# Side-chain replacements in a minibinder against a Streptomyces SseB domain protein

The target is an SseB protein N-terminal domain-containing protein from Streptomyces.

Target sequence: MRREFTALLGEFRRTAVLLPLSDDGLPLAGDFGGVRWLYTFSDEAALARFAAARGAADQEWAYERVLGARLLDAVAPALRVPCGMAVDVASPGDELLLPPISGVVPDAVAVDAGAYGEGNEQ

Starting binder sequence: RLYETYYGEYMTLEEAREIYEEAVRILRYILTDPDATEEDFDEWRRKAKKLAGFLFFVFGEEEQ

This is the structural model for those sequences.
């Protein structure tokens, strides 16, 4: 079963996904469970489905195309908070969550390894 | 308070946390234990779908 998840992760890492940006130019995000979740989309159709579900189908969504590997290895670490990927939200059957744990993100930013989990300080 | 997820399910914030904690535990098991089965992966996928539906509504919810 690790191979099935790793295949999904690898597919994400090799995909240039759409990363919507908020008005501040920062990635569109939601905070839950101590994690900042970046909302990413496999293609314009997935982003449009999300936008339509939010009642914003005709809005101009600023977004960048970013390689999934770059999101996991560089972009999320630069935010300096535990960061996961919520992929294709509002696309039934295609949803993927990539939590910031060892084996998904670099150990340096994994909540159960690296910098966030290492100190376990008060 | 009760949140309706995008997929028509209802959950409290506490229920969503429990689903997340269990989902992470299952995923860690899948990643680290060769005995993990297709059922474990399917359970992960099902919980991830519920969480995605919940996260749909917390999008943009930051400190006010």
């Amino acid at each position: 079963m690790r191979r099935e998840f790793t295949a999904l992760l690898g597919e994400f890492r090799r995909t240039a996904v759409l990363l919507p940006l908020s008005d501040d130019g920062l990635p569109l995000a939601g905070d839950f469970g101590g994690v900042r979740w970046l909302y990413t989309f496999s293609d314009e159709a997935a982003l449009a489905r999300f936008a339509a579900a939010r009642g914003a189908a005709d809005q101009e969504w600023a977004y960048e195309r970013v390689l999934g590997a770059r999101l996991l290895d560089a972009v999320a670490p630069a935010l300096r908070v535990p960061c996961g990927m919520a992929v294709d939200v509002a696309s039934p059957g295609d949803e993927l969550l990539l939590p910031p744990i060892s084996g998904v993100v670099p150990d340096a930013v994994a909540v159960d390894a690296g910098a966030y989990g290492e100190g376990n300080e008060q | 308070r009760l949140y309706e997820t995008y997929y028509g399910e209802y959950m409290t914030l506490e229920e969503a946390r429990e689903i997340y904690e269990e989902a992470v535990r299952i995923l860690r098991y899948i990643l680290t234990d060769p005995d993990a089965t297709e059922e474990d992966f399917d359970e992960w996928r099902r919980k991830a779908k519920k969480l995605a539906g919940f996260l749909f509504f917390v999008f943009g919810e930051e400190e006010q």

All structures and binding effects described here are computed predictions, not measurements.

## 1. Phe41 to Lys

Replacing Phe41 with Lys in the binder's second helix makes predicted affinity fall sharply. The original ring lies against target Met1, Glu4, Phe5 and Leu8, whereas the lysine design cannot be placed reliably on the target. This largely nonpolar patch probably accommodates a charged group poorly. The starting design is kept.

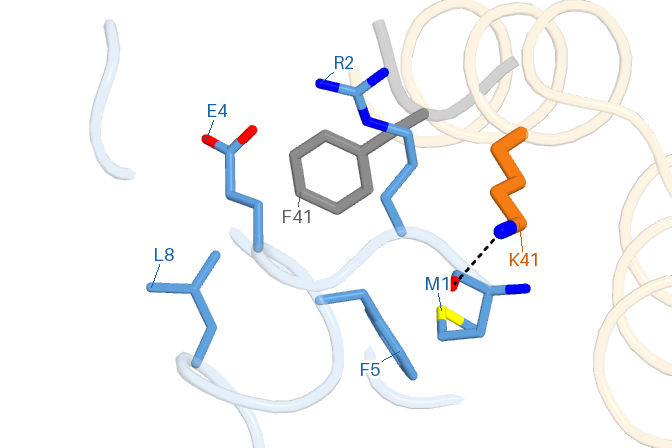
Binder Phe41 (gray) to Lys (orange), with target Met1, Arg2, Glu4, Phe5 and Leu8 in blue. Dashes in these pictures mark polar contacts in a single prediction; the text counts only contacts that most of the models share.

## 2. Tyr6 to Met

Changing binder loop residue Tyr6 to Met leaves predicted affinity about level. Methionine still meets target Ala90 but not Ala53, and binder Arg17 loses contact with target Phe32. These losses appear tolerable, but Tyr6 stays.

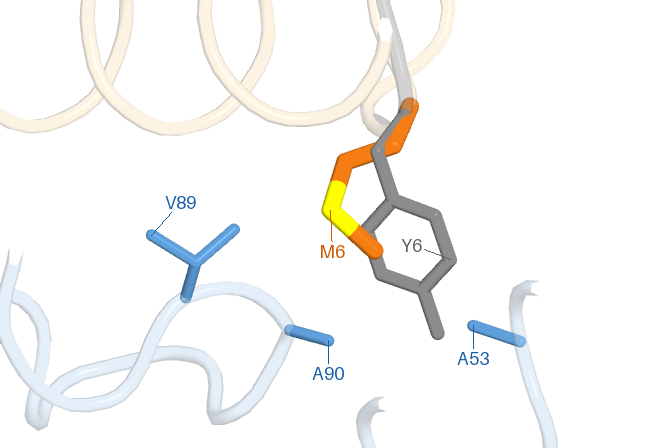
Binder Tyr6 to Met, beside target Ala53, Val89 and Ala90.

## 3. Leu27 to Met

With Leu27 to Met in the binder's first helix, predicted affinity falls. Both side chains touch target Phe5, Pro99 and Ile101, so the contacts do not explain the loss. Branched, less flexible leucine may fit this hydrophobic surface better, and it is retained.

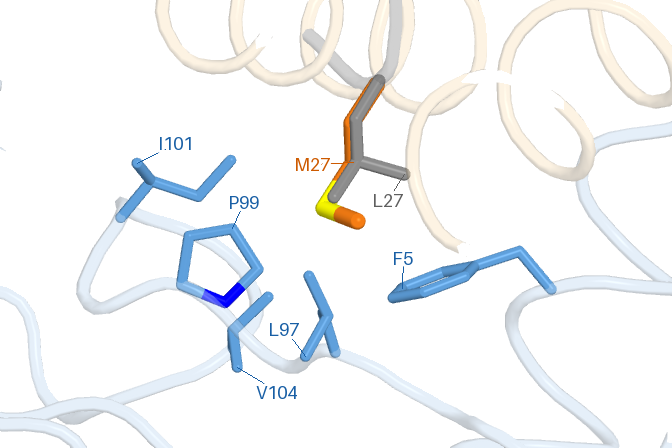
Binder Leu27 to Met, among target Phe5, Leu97, Pro99, Ile101 and Val104.

## 4. Phe41 to Thr

Binder Phe41 to Thr leaves predicted affinity essentially unchanged. Threonine touches only target Glu4, and binder Ile30 and Glu38 lose contact with target Met1. The ring therefore seems dispensable, suggesting that design 1 suffers from introducing lysine rather than removing phenylalanine. Phe41 remains.

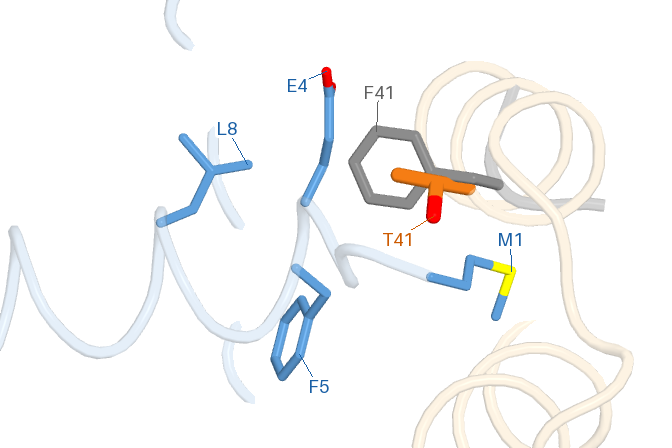
Binder Phe41 to Thr, facing target Met1, Glu4, Phe5 and Leu8.

## 5. Val58 to Ala

After Val58 to Ala, in the loop following the binder's second helix, predicted affinity holds steady. Either residue only grazes target Gly30 and Tyr39, so trimming the side chain presumably sacrifices little. Valine is kept.

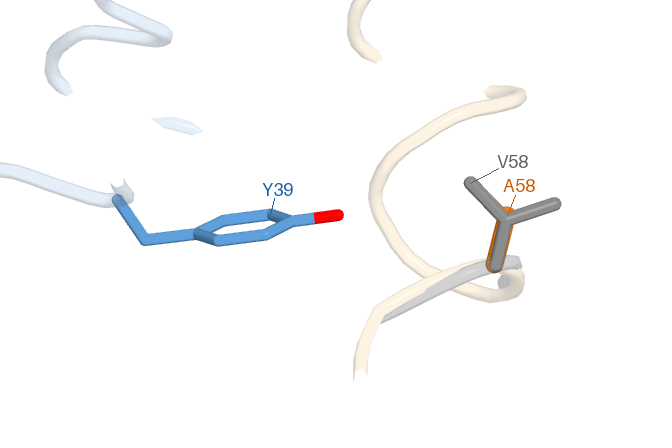
Binder Val58 to Ala, near target Tyr39.

## 6. Leu31 to Gln

Leu31 to Gln, in the binder's first helix, makes little difference to predicted affinity. Glutamine preserves the contact with target Phe5 and adds hydrogen bonds involving backbone atoms with target Arg2 and Ser102. The cost of stripping water from its amide may cancel any benefit. The replacement is not adopted.

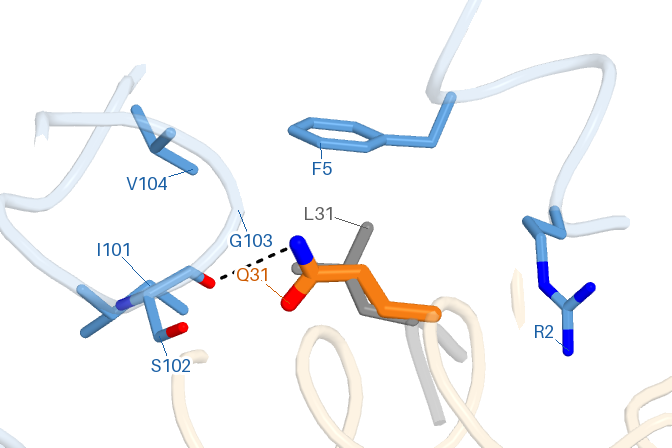
Binder Leu31 to Gln, with target Arg2, Phe5 and Ser102.

## 7. Leu55 to Met

Exchanging Leu55 for Met in the binder's second helix gives similar predicted affinity. Methionine loses target Phe32 but keeps Trp37, Leu97 and the backbone hydrogen bond to Tyr39. A nonpolar chain of comparable size apparently suffices, though Leu55 stays.

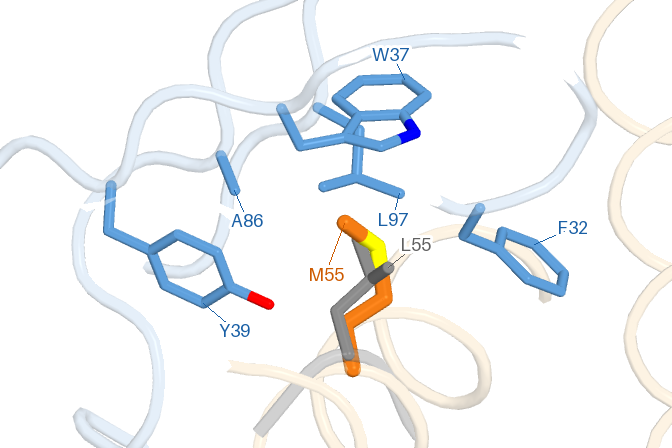
Binder Leu55 to Met, among target Phe32, Trp37, Tyr39 and Leu97.

## 8. Tyr7 to Met, Arg28 to Asn and Glu62 to His

This design combines binder Tyr7 to Met and Glu62 to His, both in loops, with Arg28 to Asn in the first helix, and predicted affinity scarcely moves. Position 7 gives up its contacts with target Pro92 and Glu95, and position 28 its salt bridge with target Asp112. Position 62 still only brushes target Asp31. Binder Tyr6 gains hydrogen bonds to target Ala90 and Glu95, which may compensate. None of the replacements is carried forward.

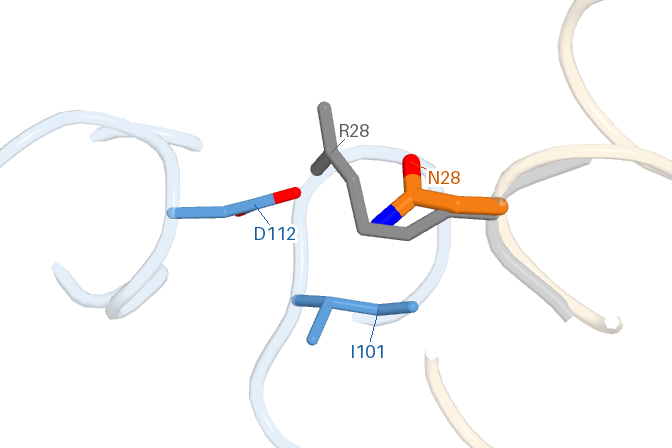
Binder Arg28 to Asn, beside target Ile101 and Asp112.

## 9. Phe56 to Val

With Phe56 to Val in the binder's second helix, predicted affinity rises. Valine keeps target Phe50, Val89 and Ala90 and the backbone hydrogen bond to Arg54, but no longer packs against Ala53 or Arg54. Binder Tyr6 now reaches target Pro92 and hydrogen-bonds to the Ala90 backbone, although binder Phe59 loses its bond to target Tyr39. The smaller side chain may let this region settle with less crowding. This becomes the best design so far.

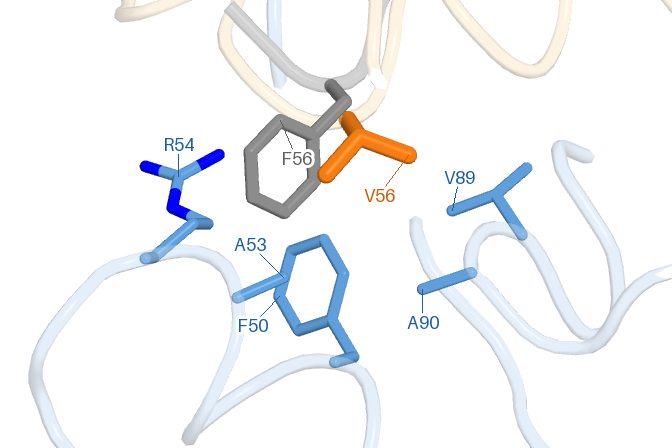
Binder Phe56 to Val, among target Phe50, Ala53, Arg54, Val89 and Ala90.

## 10. Val58 to Tyr

Made in the Val56 design, binder Val58 to Tyr leaves predicted affinity level. The side chain trades target Gly30 for Phe32, while backbone hydrogen bonds to target Tyr39 and Arg54 persist. Together with design 5, this suggests that side-chain size matters little here. Val58 remains.

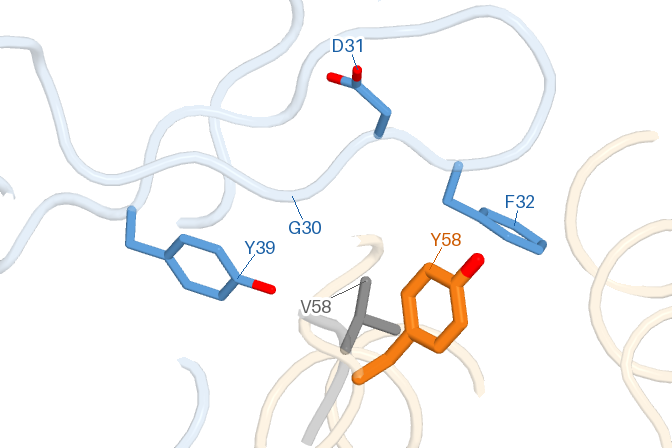
Binder Val58 to Tyr, near target Gly30, Asp31, Phe32 and Tyr39.

## 11. Arg28 to Lys

Binder Arg28 to Lys brings no appreciable change in predicted affinity. Lysine conserves the positive charge and the salt bridge with target Asp112, and its added contact with target Ile101 seems to contribute little. Arginine is retained.

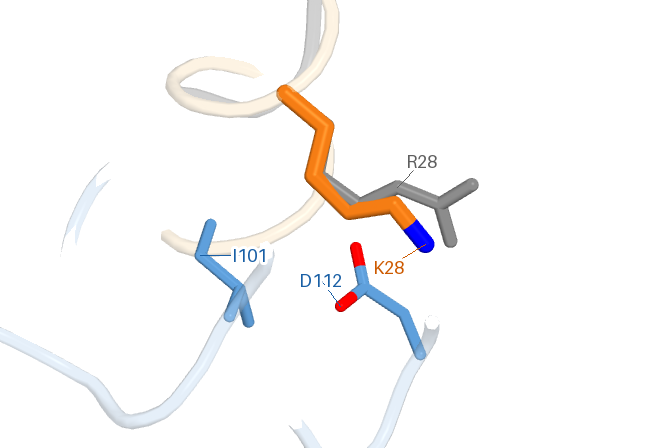
Binder Arg28 to Lys, beside target Ile101 and Asp112.

## 12. Leu27 to Phe, Arg28 to Lys and Leu55 to Phe

When binder Leu27 to Phe, Arg28 to Lys and Leu55 to Phe are combined, predicted affinity falls. All three positions keep their partners, with Phe27 also reaching target Val104 and Phe55 target Ala86. Since Lys28 alone is neutral, one or both rings may be too bulky, but their effects cannot be separated. The Val56 design stands.

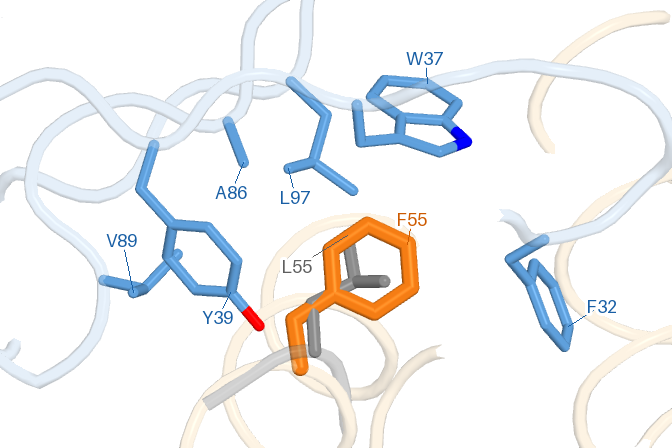
Binder Leu55 to Phe, among target Phe32, Trp37, Ala86 and Leu97.

## 13. Arg17 to Ile

Arg17 to Ile, in the binder's first helix, leaves predicted affinity much the same. Isoleucine rests against target Phe32, which arginine only skims. Losses elsewhere, including the hydrogen bond from binder Tyr6 to target Ala90, may offset that nonpolar contact. Arg17 stays.

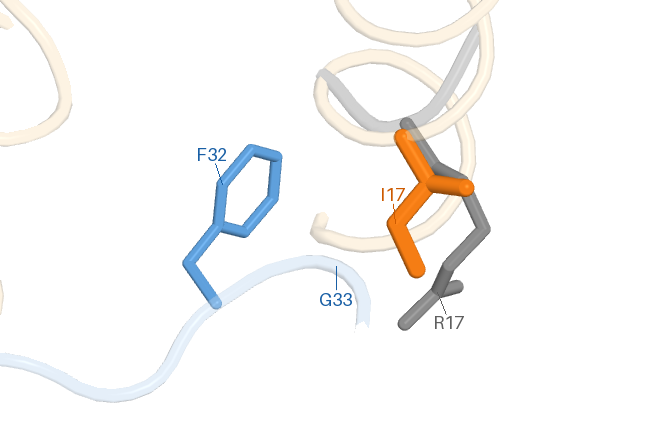
Binder Arg17 to Ile, near target Phe32 and Gly33.

## 14. Phe59 to Trp

Changing binder loop residue Phe59 to Trp keeps predicted affinity steady. Phenylalanine contacts only target Arg54, while tryptophan adds target Leu28, Tyr39 and Phe50 and a backbone hydrogen bond to Tyr39. The contacts do not explain the absence of a gain, and tryptophan is not adopted.

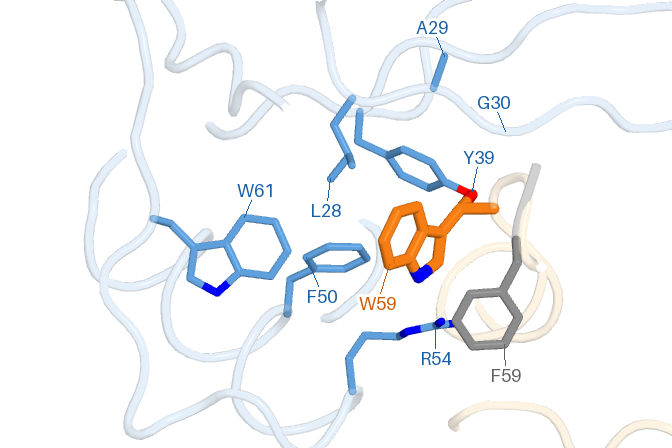
Binder Phe59 to Trp, with target Leu28, Tyr39, Phe50 and Arg54.

## 15. Tyr6 to Phe, Ala48 to Leu and Phe59 to Thr

When binder Tyr6 to Phe, Ala48 to Leu and Phe59 to Thr are combined, predicted affinity rises. Phe6 still touches target Ala53, Ala90 and Pro92, without tyrosine's hydrogen bond. In the second helix, Leu48 spans target Glu95, Leu96 and Leu97, where alanine meets only Leu97. Thr59 leaves target Arg54 and lightly touches Ala29 and Gly30. Fuller packing at position 48 is a plausible cause, but no design isolates it. All three join Val56 in the best design so far.

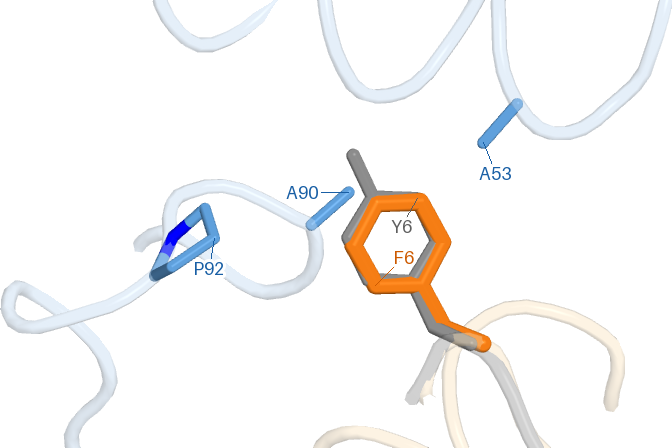
Binder Tyr6 to Phe, beside target Ala53, Ala90 and Pro92.

## 16. Ala23 to Leu

Ala23 to Leu, in the binder's first helix, produces a rise in predicted affinity. Alanine has no stable target contact, whereas leucine reaches target Leu97. Binder Ala52 also gains contact with Leu97, suggesting that this hydrophobic side chain is now more fully enclosed. Leu23 is carried forward.

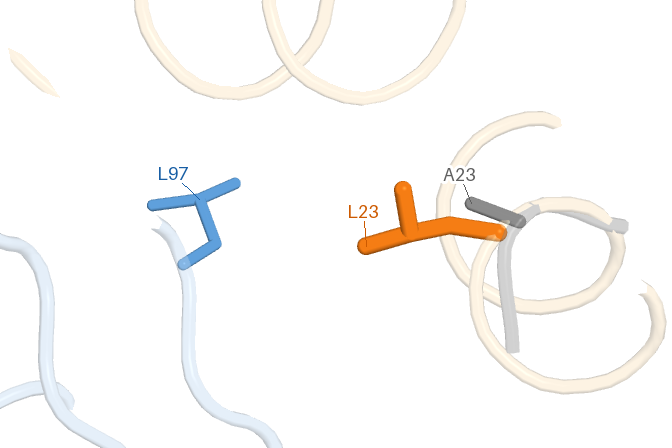
Binder Ala23 to Leu, facing target Leu97.

## 17. Leu55 to Ala

With binder Leu55 to Ala, predicted affinity falls steeply. Alanine keeps target Phe32 and the backbone hydrogen bond to Tyr39 but loses Trp37 and Leu97, both of which the tolerated methionine retains. The short side chain probably leaves a hydrophobic cavity. Leu55 is kept.

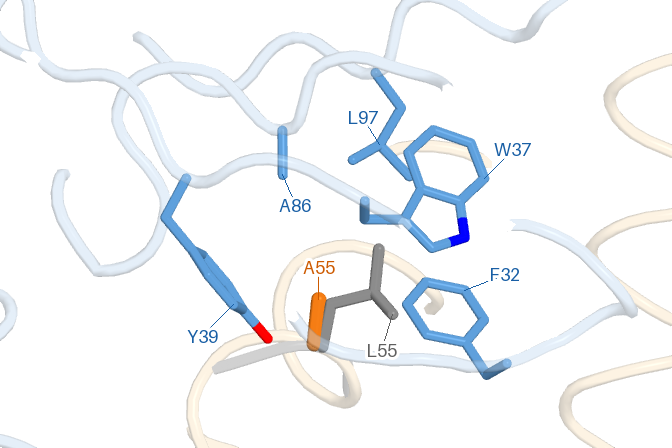
Binder Leu55 to Ala, among target Phe32, Trp37, Tyr39 and Leu97.

## What the predictions favor

Design 16 is the best overall, with predicted affinity far above that of the start and a confidently modelled interface. It carries Tyr6 to Phe, Ala23 to Leu, Ala48 to Leu, Phe56 to Val and Phe59 to Thr.

Final binder sequence: RLYETFYGEYMTLEEAREIYEELVRILRYILTDPDATEEDFDEWRRKLKKLAGFLVFVTGEEEQ

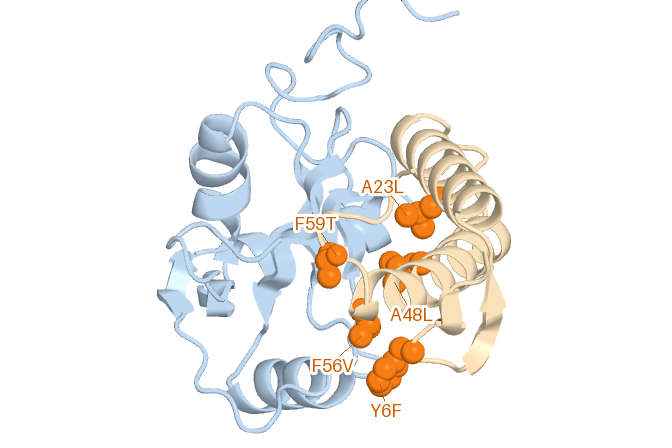
The final complex, with the target pale blue, the binder pale orange and side chains that differ from the start as orange spheres.

The predictions favor aliphatic side chains sized to the target's hydrophobic surface. Binder position 55 needs leucine or methionine to reach target Trp37 and Leu97. Leucine at 23, and possibly at 48, improves the packing around Leu97. Position 27 prefers leucine against target Phe5, Pro99 and Ile101, and position 56 prefers compact valine against target Phe50, Val89 and Ala90.

Binder positions 17, 28, 31, 58 and 59 are more permissive, and extra contacts there bring no clear predicted gain. The choices to avoid are lysine at 41, alanine at 55, methionine at 27, phenylalanine at 56, and phenylalanines at 27 and 55 together.